A valine on a loop, just past the end of a strand, sits in the middle of the site we are looking at. It belongs to a cystatin domain-containing protein from iguanian lizards, and our binder is an antibody Fv. Every structure and every verdict on binding here is computed, and none is measured.

Here is the target, possibly one domain of the full protein: MALFRQQSFLFLSWALLVLAAAEEVSQPGFVGGWRDRSVSDPEVMKAAAFAVQAYNEASNSRMYFKGQRILEAKSQVVAGIKYSLTVEMVSTMCEKKGGSGLEKVDLDHCKMPPEGEQKKQVCNFQVWSRPWLQDTQLLHMSCSEMTS

And here is the starting antibody: VH: EVQLQESGPSLVKPSQTLSLTCSVTGDSITDDLWSWIRKFPGNKLEYMGYIFFKGITAYHPSLKSRISITRDTSKNQYYLQLNSVTTEDTATYYCARTEDDYWGQGTSVTVSS VL: DIVLTQSPATLSVTPGDSVSLSCRASQSVEDYLHWYQQKSHESPRLLIKYGSERVSGIPSRFSGSGSGTDFTLSINSVETEDFGMYFCQQLYGAHYTFGGGTKLEIK

Co-folded model of the target and the binder:
């Protein structure tokens, strides 16, 4: 219920507590090959870093965004490994040189603006990796702003 | 529900080309991984290859010089072509989307003079 | 080339017995290994994904374990409907391959 939105910011709270209380009784297997992945898995983190770089290259923002955390990760074996990633993105104070976002930047060293000035987005990425070809591509990106 | 059905000749002469069609209903073939698999008389399975989005293919190394997998998204069909067949290519041929376990019924092909 | 070696080639059992089927890969496939069942005159049926994940609708008597190079399919208390061929498949690289199969037959 919305009443829990004012709780601690320590968790992705079940602000949907009432919705989550009716847990799916049946958890279907991975139809189509998708499986859940740990957001701390090194390969998931590598795929997310690739997606964040692709976001910055495509974005019209003057400032770099960084992936603040991975909210959800799934993978599927389809001629390689396809990742489905939900990533919380936050604006940084690092400016794109020439506005392109093609430069290499260490996003971990980019400072964030004050909390009330941070721009946040939730992005869903699909990243396809064929390690034997050293090939990684962004297949899909869809972002929504987080406003309050 | 996705359904796959193989079609093509049941008898092919040695040195000829085996051509099979997989007709798919219930989903578009554009974005998924679509496979050809065969079962030999001795109950051995061989993954022959697949076609994936953008027409990306991969083939079993032993077949690489004689196999072609193609598709026609407007007909929602994909195809197997196996050149220069021998009696060792006698098998039941399946088309499949194995990621979610949809298979055709299989079509028996005999290679014989 | 990733070769999958299944053993035994044939396993003769009485209904009610518990059995284990082995699949060994020539190199690590991590957990990118699936198990299929194929009965006479039927298409293959997926049982286990990623070494241990049972597919929805598959009886709980089927279980999978292992990772890397050594994988096991276990059937606890074999039923008459379980007789047939069992295949492992690796999906690690560009070229998927099947093992040679294990035939589960009635004693």

Numbering is sequential along each chain. H: and L: mark the antibody's heavy and light chains, and residues without a prefix are the target's.

That valine is V78. At the start, H:L33, H:F52 and H:E99 lie against it, while light-chain residues cover neighbouring V77. Farther out, the antibody reaches W128, W132 and R35. Each candidate is made from the baseline, the best design so far, and compared with it.

We begin in CDR-L3 with L:G93→S and L:A94→V. The glycine only grazes W132, and the alanine rests against it. The pair is predicted to weaken binding, so we keep the starting design. The model cannot place this candidate reliably, which leaves us without contacts to explain the loss or to separate the mutations.

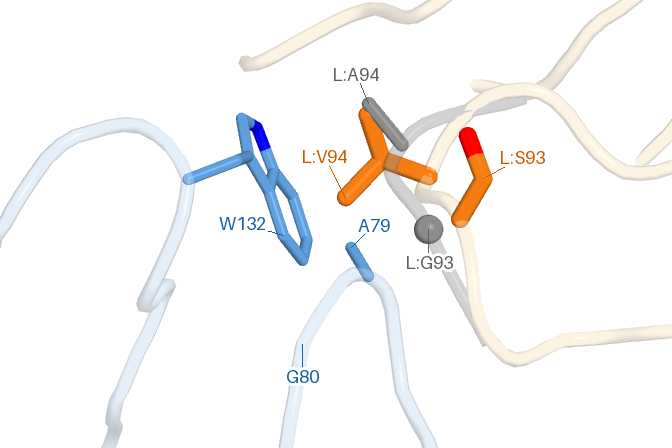
L:A94→V and L:G93→S are laid onto the earlier pose near A79, G80 and W132, with old side chains gray, new ones orange and target residues blue. Each close-up shows one of several predicted models, with close polar atoms joined by dashes; the text follows the consensus of the predictions, so the two can differ.

Next, H:I56→V shortens a CDR-H2 side chain that leans on W128. This candidate is less likely to bind, by the model, and we set it aside. Again there is no trustworthy pose, so the cause is unclear.

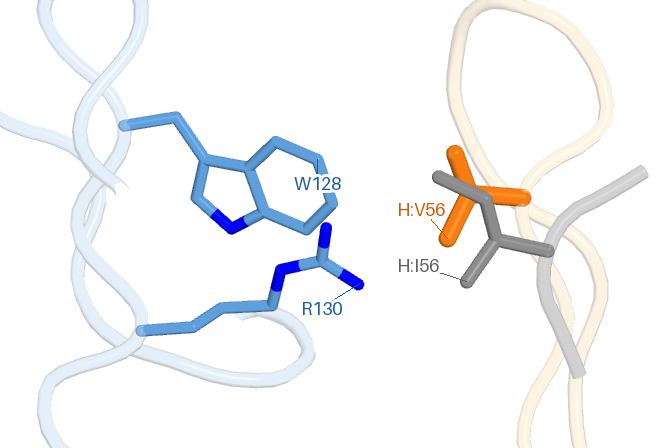
H:I56→V is shown with W128 and R130.

Now consider L:E30→K, a charge reversal in CDR-L1, where the glutamate has no consistent partner on the target. The modelled interaction gets much stronger, and this becomes the baseline. The lysine forms a salt bridge with E43, on a helix. We have probably replaced a charge that E43 repels with one it attracts. The heavy chain adjusts too: H:D32 hydrogen-bonds to the V31 backbone, H:F52 and H:F53 reach F30, and H:F53 leaves L139.

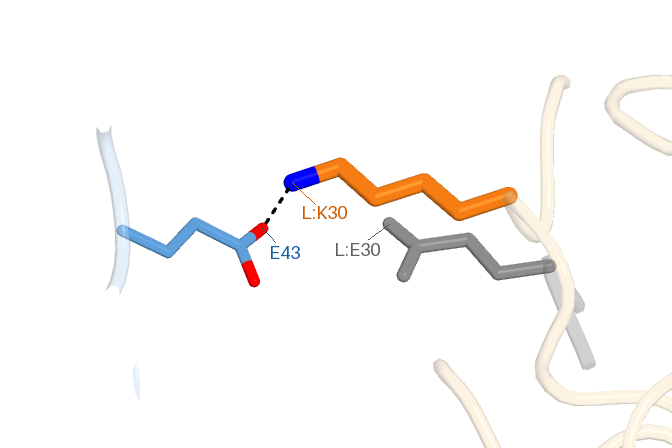
L:E30→K is shown with E43.

Take H:D31→A together with L:G93→K. The aspartate, in CDR-H1, lies against P28 and F30, and the glycine brushes W132. The combination is predicted to be severely damaging and is dropped. With no dependable pose, we cannot tell whether the trouble is the lost aspartate, the added lysine or both.

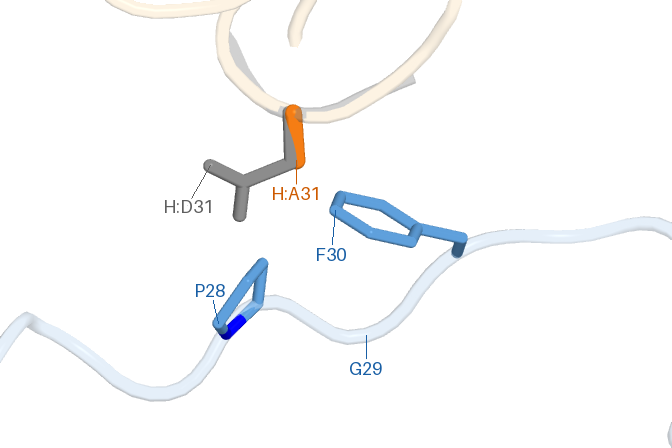
H:D31→A is laid onto the earlier pose beside P28, G29 and F30.

Another pair is H:L33→Q and L:D31→Y. The leucine covers V78 and A79, and the aspartate makes a salt bridge with R35. By the score, this candidate is far inferior, so both residues stay. No convincing pose emerges. A polar amide could suit that hydrophobic patch poorly, and tyrosine cannot supply the negative charge, but we cannot apportion the blame.

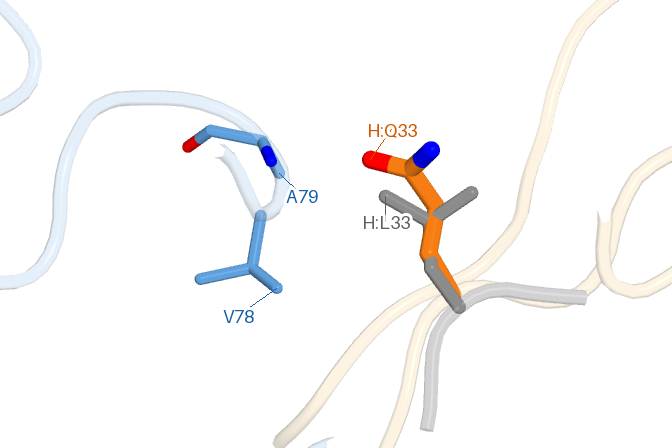
H:L33→Q is laid onto the earlier pose beside V78 and A79.

We turn to H:F52→N with L:A94→K. The phenylalanine touches F30, V78, A79 and W128, while the alanine sits against W132. Together they are predicted to strengthen binding, and we carry both forward.

The pose shifts. H:N52 hydrogen-bonds to the V78 backbone and stays against A79, and L:K94 keeps the contact with W132. H:D32 trades V31 for a hydrogen bond to Q76, while H:F53 moves from F30 to V78 and L139. A small amide can satisfy exposed backbone, and a lysine can lie along a tryptophan ring. Either might help here, since they arrive together.

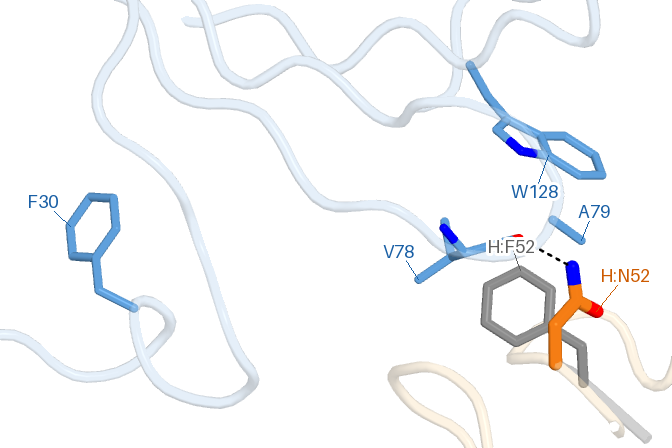
H:F52→N is shown with F30, V78, A79 and W128.

What about H:D32→R, at the aspartate now bonded to Q76? It is predicted to be tolerated, with no real gain, and the baseline stands. The arginine hydrogen-bonds to the backbone of G32 and G33 and rests against G33 and Q76. H:E99 also picks up Q76 and V77, including a backbone hydrogen bond to the latter. Apparently one set of polar contacts substitutes for another.

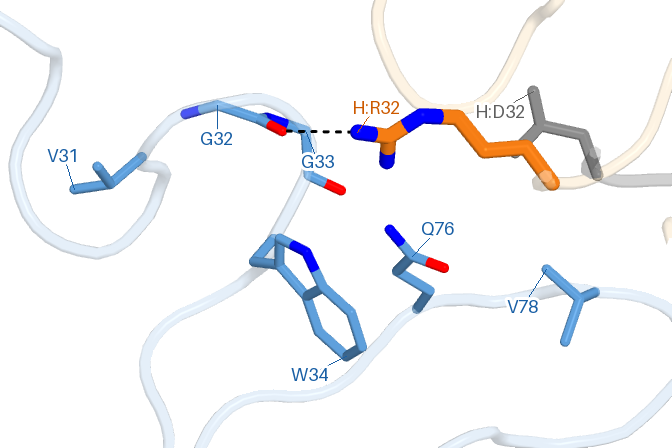
H:D32→R is shown with G32, G33, Q76 and their neighbours.

H:N52→M replaces the asparagine that bonds to the V78 backbone and touches A79. The modelled interaction gets weaker, so we keep asparagine. Methionine contacts V78, A79 and W128, much as phenylalanine did, but cannot make that hydrogen bond. Also lost are the bonds from H:D32 to Q76 and from L:Y32 to E43, and the contact of H:K54 with W128. This suggests that a small polar group serves the position better than hydrophobic bulk.

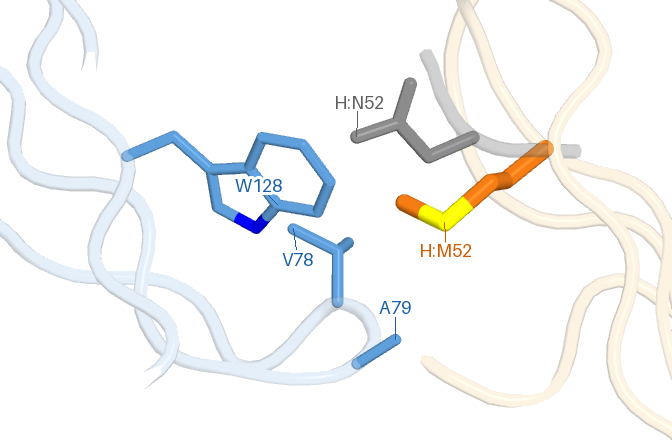
H:N52→M is shown with V78, A79 and W128.

Over in CDR-L2, L:Y50→T changes a tyrosine that lies against R35 and V77. The model finds this candidate much less likely to bind, and we discard it. It has no reliable pose, but a plausible reading is that threonine is too short to span both residues as the ring does.

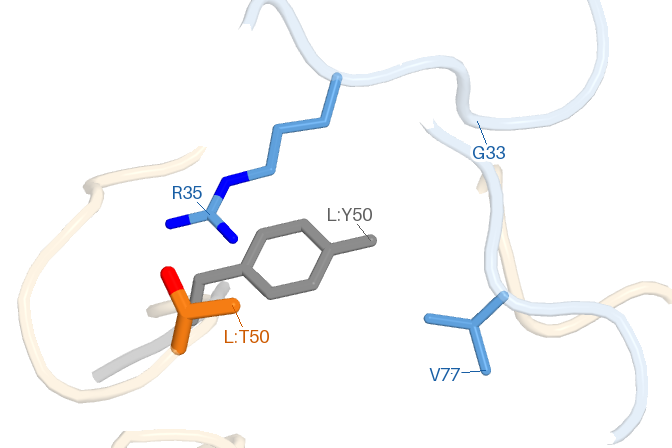
L:Y50→T is laid onto the earlier pose beside G33, R35 and V77.

Now H:I56→V comes up again on the current baseline, where the isoleucine still leans on W128. This time it is predicted to be advantageous, and we adopt it. The valine only skims W128 and R130, while H:F53 gains a contact with K82. Perhaps the shorter side chain lets CDR-H2 settle in the shifted pose, although the contacts do not establish that. The same mutation has opposite outcomes in two backgrounds, so its value seems to depend on the surrounding design.

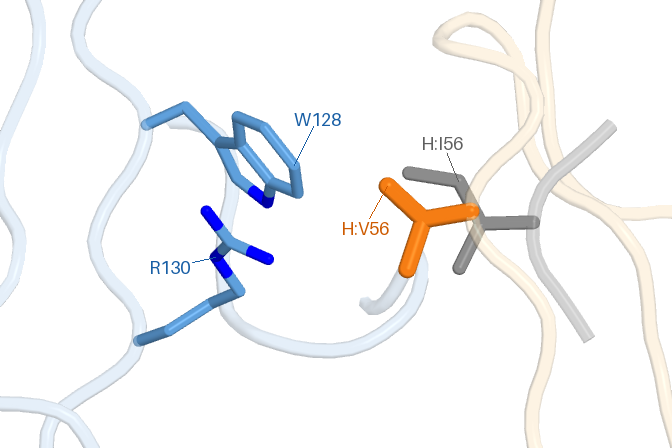
H:I56→V is shown with W128 and R130.

L:G93→A adds a methyl group to the glycine at the edge of W132. Predicted binding is essentially unchanged, and we stay with glycine. The alanine finds no lasting contact, so it seems to fit without contributing.

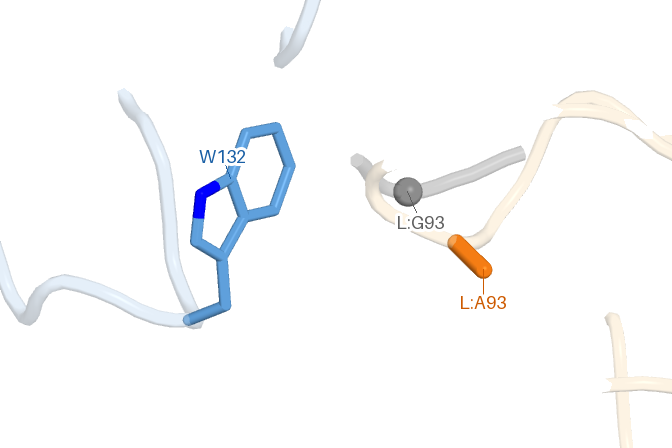
L:G93→A is shown with W132.

Then we have H:D32→R with L:Y96→F. The aspartate hydrogen-bonds to Q76, and the tyrosine, in CDR-L3, to the A79 backbone. This candidate is inferior by the score and is not kept. In a shifted pose, the arginine lies against G32 and bonds to its backbone, while the phenylalanine rests on V77. Since arginine was neutral earlier, we might suspect the missing hydroxyl, though the background has changed.

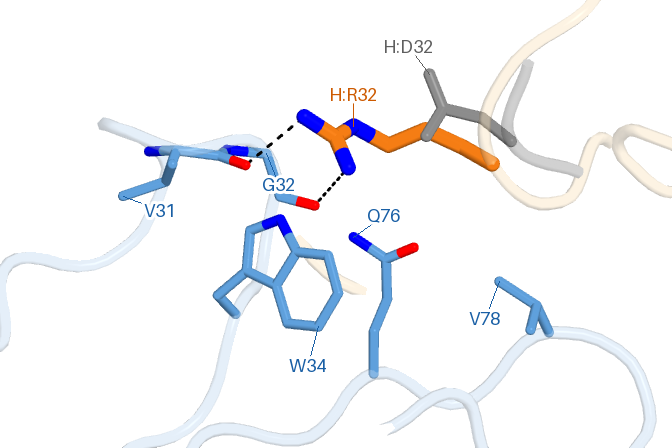
H:D32→R is shown with G32, Q76 and their neighbours.

L:Y96→F alone tests that suspicion, removing just the hydroxyl that reaches the A79 backbone. It is predicted to weaken binding, so tyrosine stays. The ring again rests on V77, which apparently does not make up for the hydrogen bond. This mutation could by itself account for the previous pair's decline.

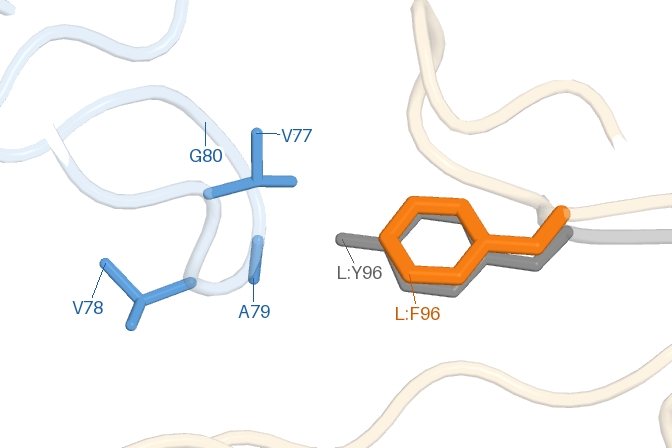
L:Y96→F is shown with V77, V78, A79 and G80.

With L:Y50→P, we return to the tyrosine that now contacts F30, R35 and V77. The modelled interaction gets far weaker, and the baseline holds. The antibody takes a different pose, with proline only just reaching V77 and V78. Proline may strain the loop, but threonine fares badly too, so the likelier common cause is losing the broad aromatic side chain.

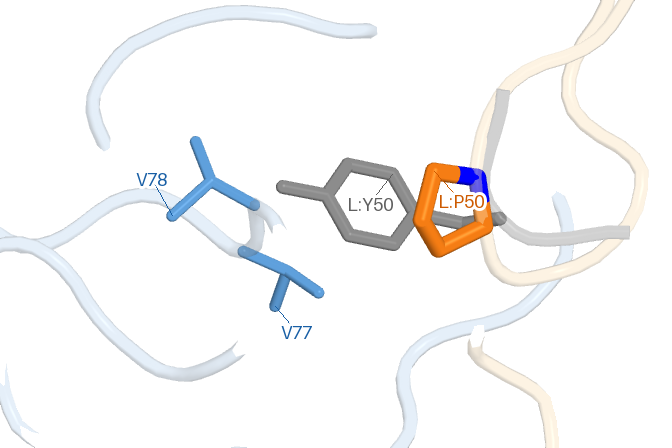
L:Y50→P is shown with V77 and V78, with the old binder laid onto the new pose.

L:H95→L alters a CDR-L3 histidine that makes no regular contact with the target. By the model, this candidate is less likely to bind, and we leave it behind. Leucine makes no regular contact either, so the interface offers no explanation. An effect on loop shape is possible.

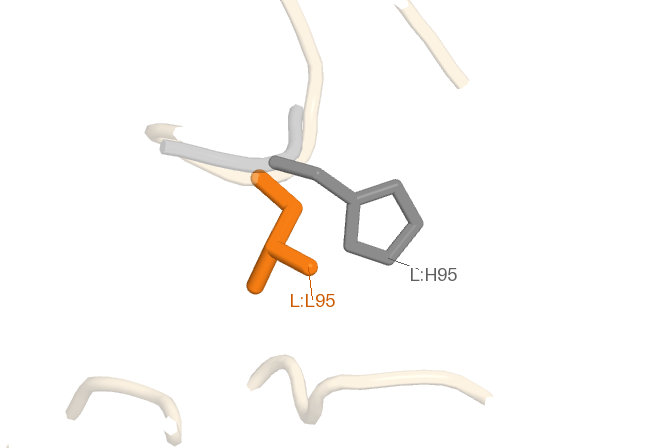
L:H95→L is shown with no target residue close enough to draw.

The best design overall therefore carries L:E30→K, H:F52→N, L:A94→K and H:I56→V. It is far more likely to bind than the start, by the model, although confidence in its interface is only moderate.

Here is its sequence: VH: EVQLQESGPSLVKPSQTLSLTCSVTGDSITDDLWSWIRKFPGNKLEYMGYINFKGVTAYHPSLKSRISITRDTSKNQYYLQLNSVTTEDTATYYCARTEDDYWGQGTSVTVSS VL: DIVLTQSPATLSVTPGDSVSLSCRASQSVKDYLHWYQQKSHESPRLLIKYGSERVSGIPSRFSGSGSGTDFTLSINSVETEDFGMYFCQQLYGKHYTFGGGTKLEIK

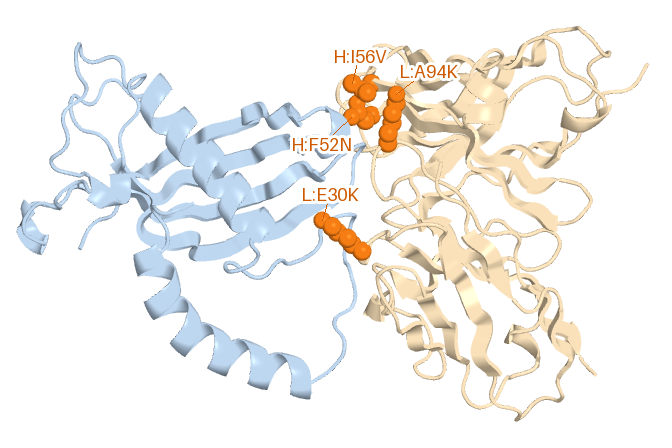
The whole final complex has the target in pale blue, the binder in pale orange and the side chains that differ from the start as orange spheres.

So what does this target want? The predictions favor hydrophobic cover over V77, V78 and A79, supplied here by H:L33, H:Y50, H:F53, L:Y32 and L:L91, with the aromatic ring of L:Y50 spanning F30, R35 and V77. Within that cover, they favor hydrogen bonds to the target's backbone, from a small amide at H:N52 to V78 and from the hydroxyl of L:Y96 to A79.

Around the edge, they favor complementary charges. L:K30 facing E43 gives the clearest gain from a single mutation, and L:D31 and L:E53 face R35. H:D32 meets Q76, though arginine can stand in. H:F53 and H:K54 lie against W128, and L:K94 against W132, where lysine's own contribution is unresolved.

The predictions argue against removing the ring of L:Y50 or the hydroxyl of L:Y96, putting methionine in place of H:N52, or assuming that a residue without target contacts, like L:H95, is free to change. And they favor valine over isoleucine at H:56 only in the later background, so recheck such a mutation whenever the design around it changes.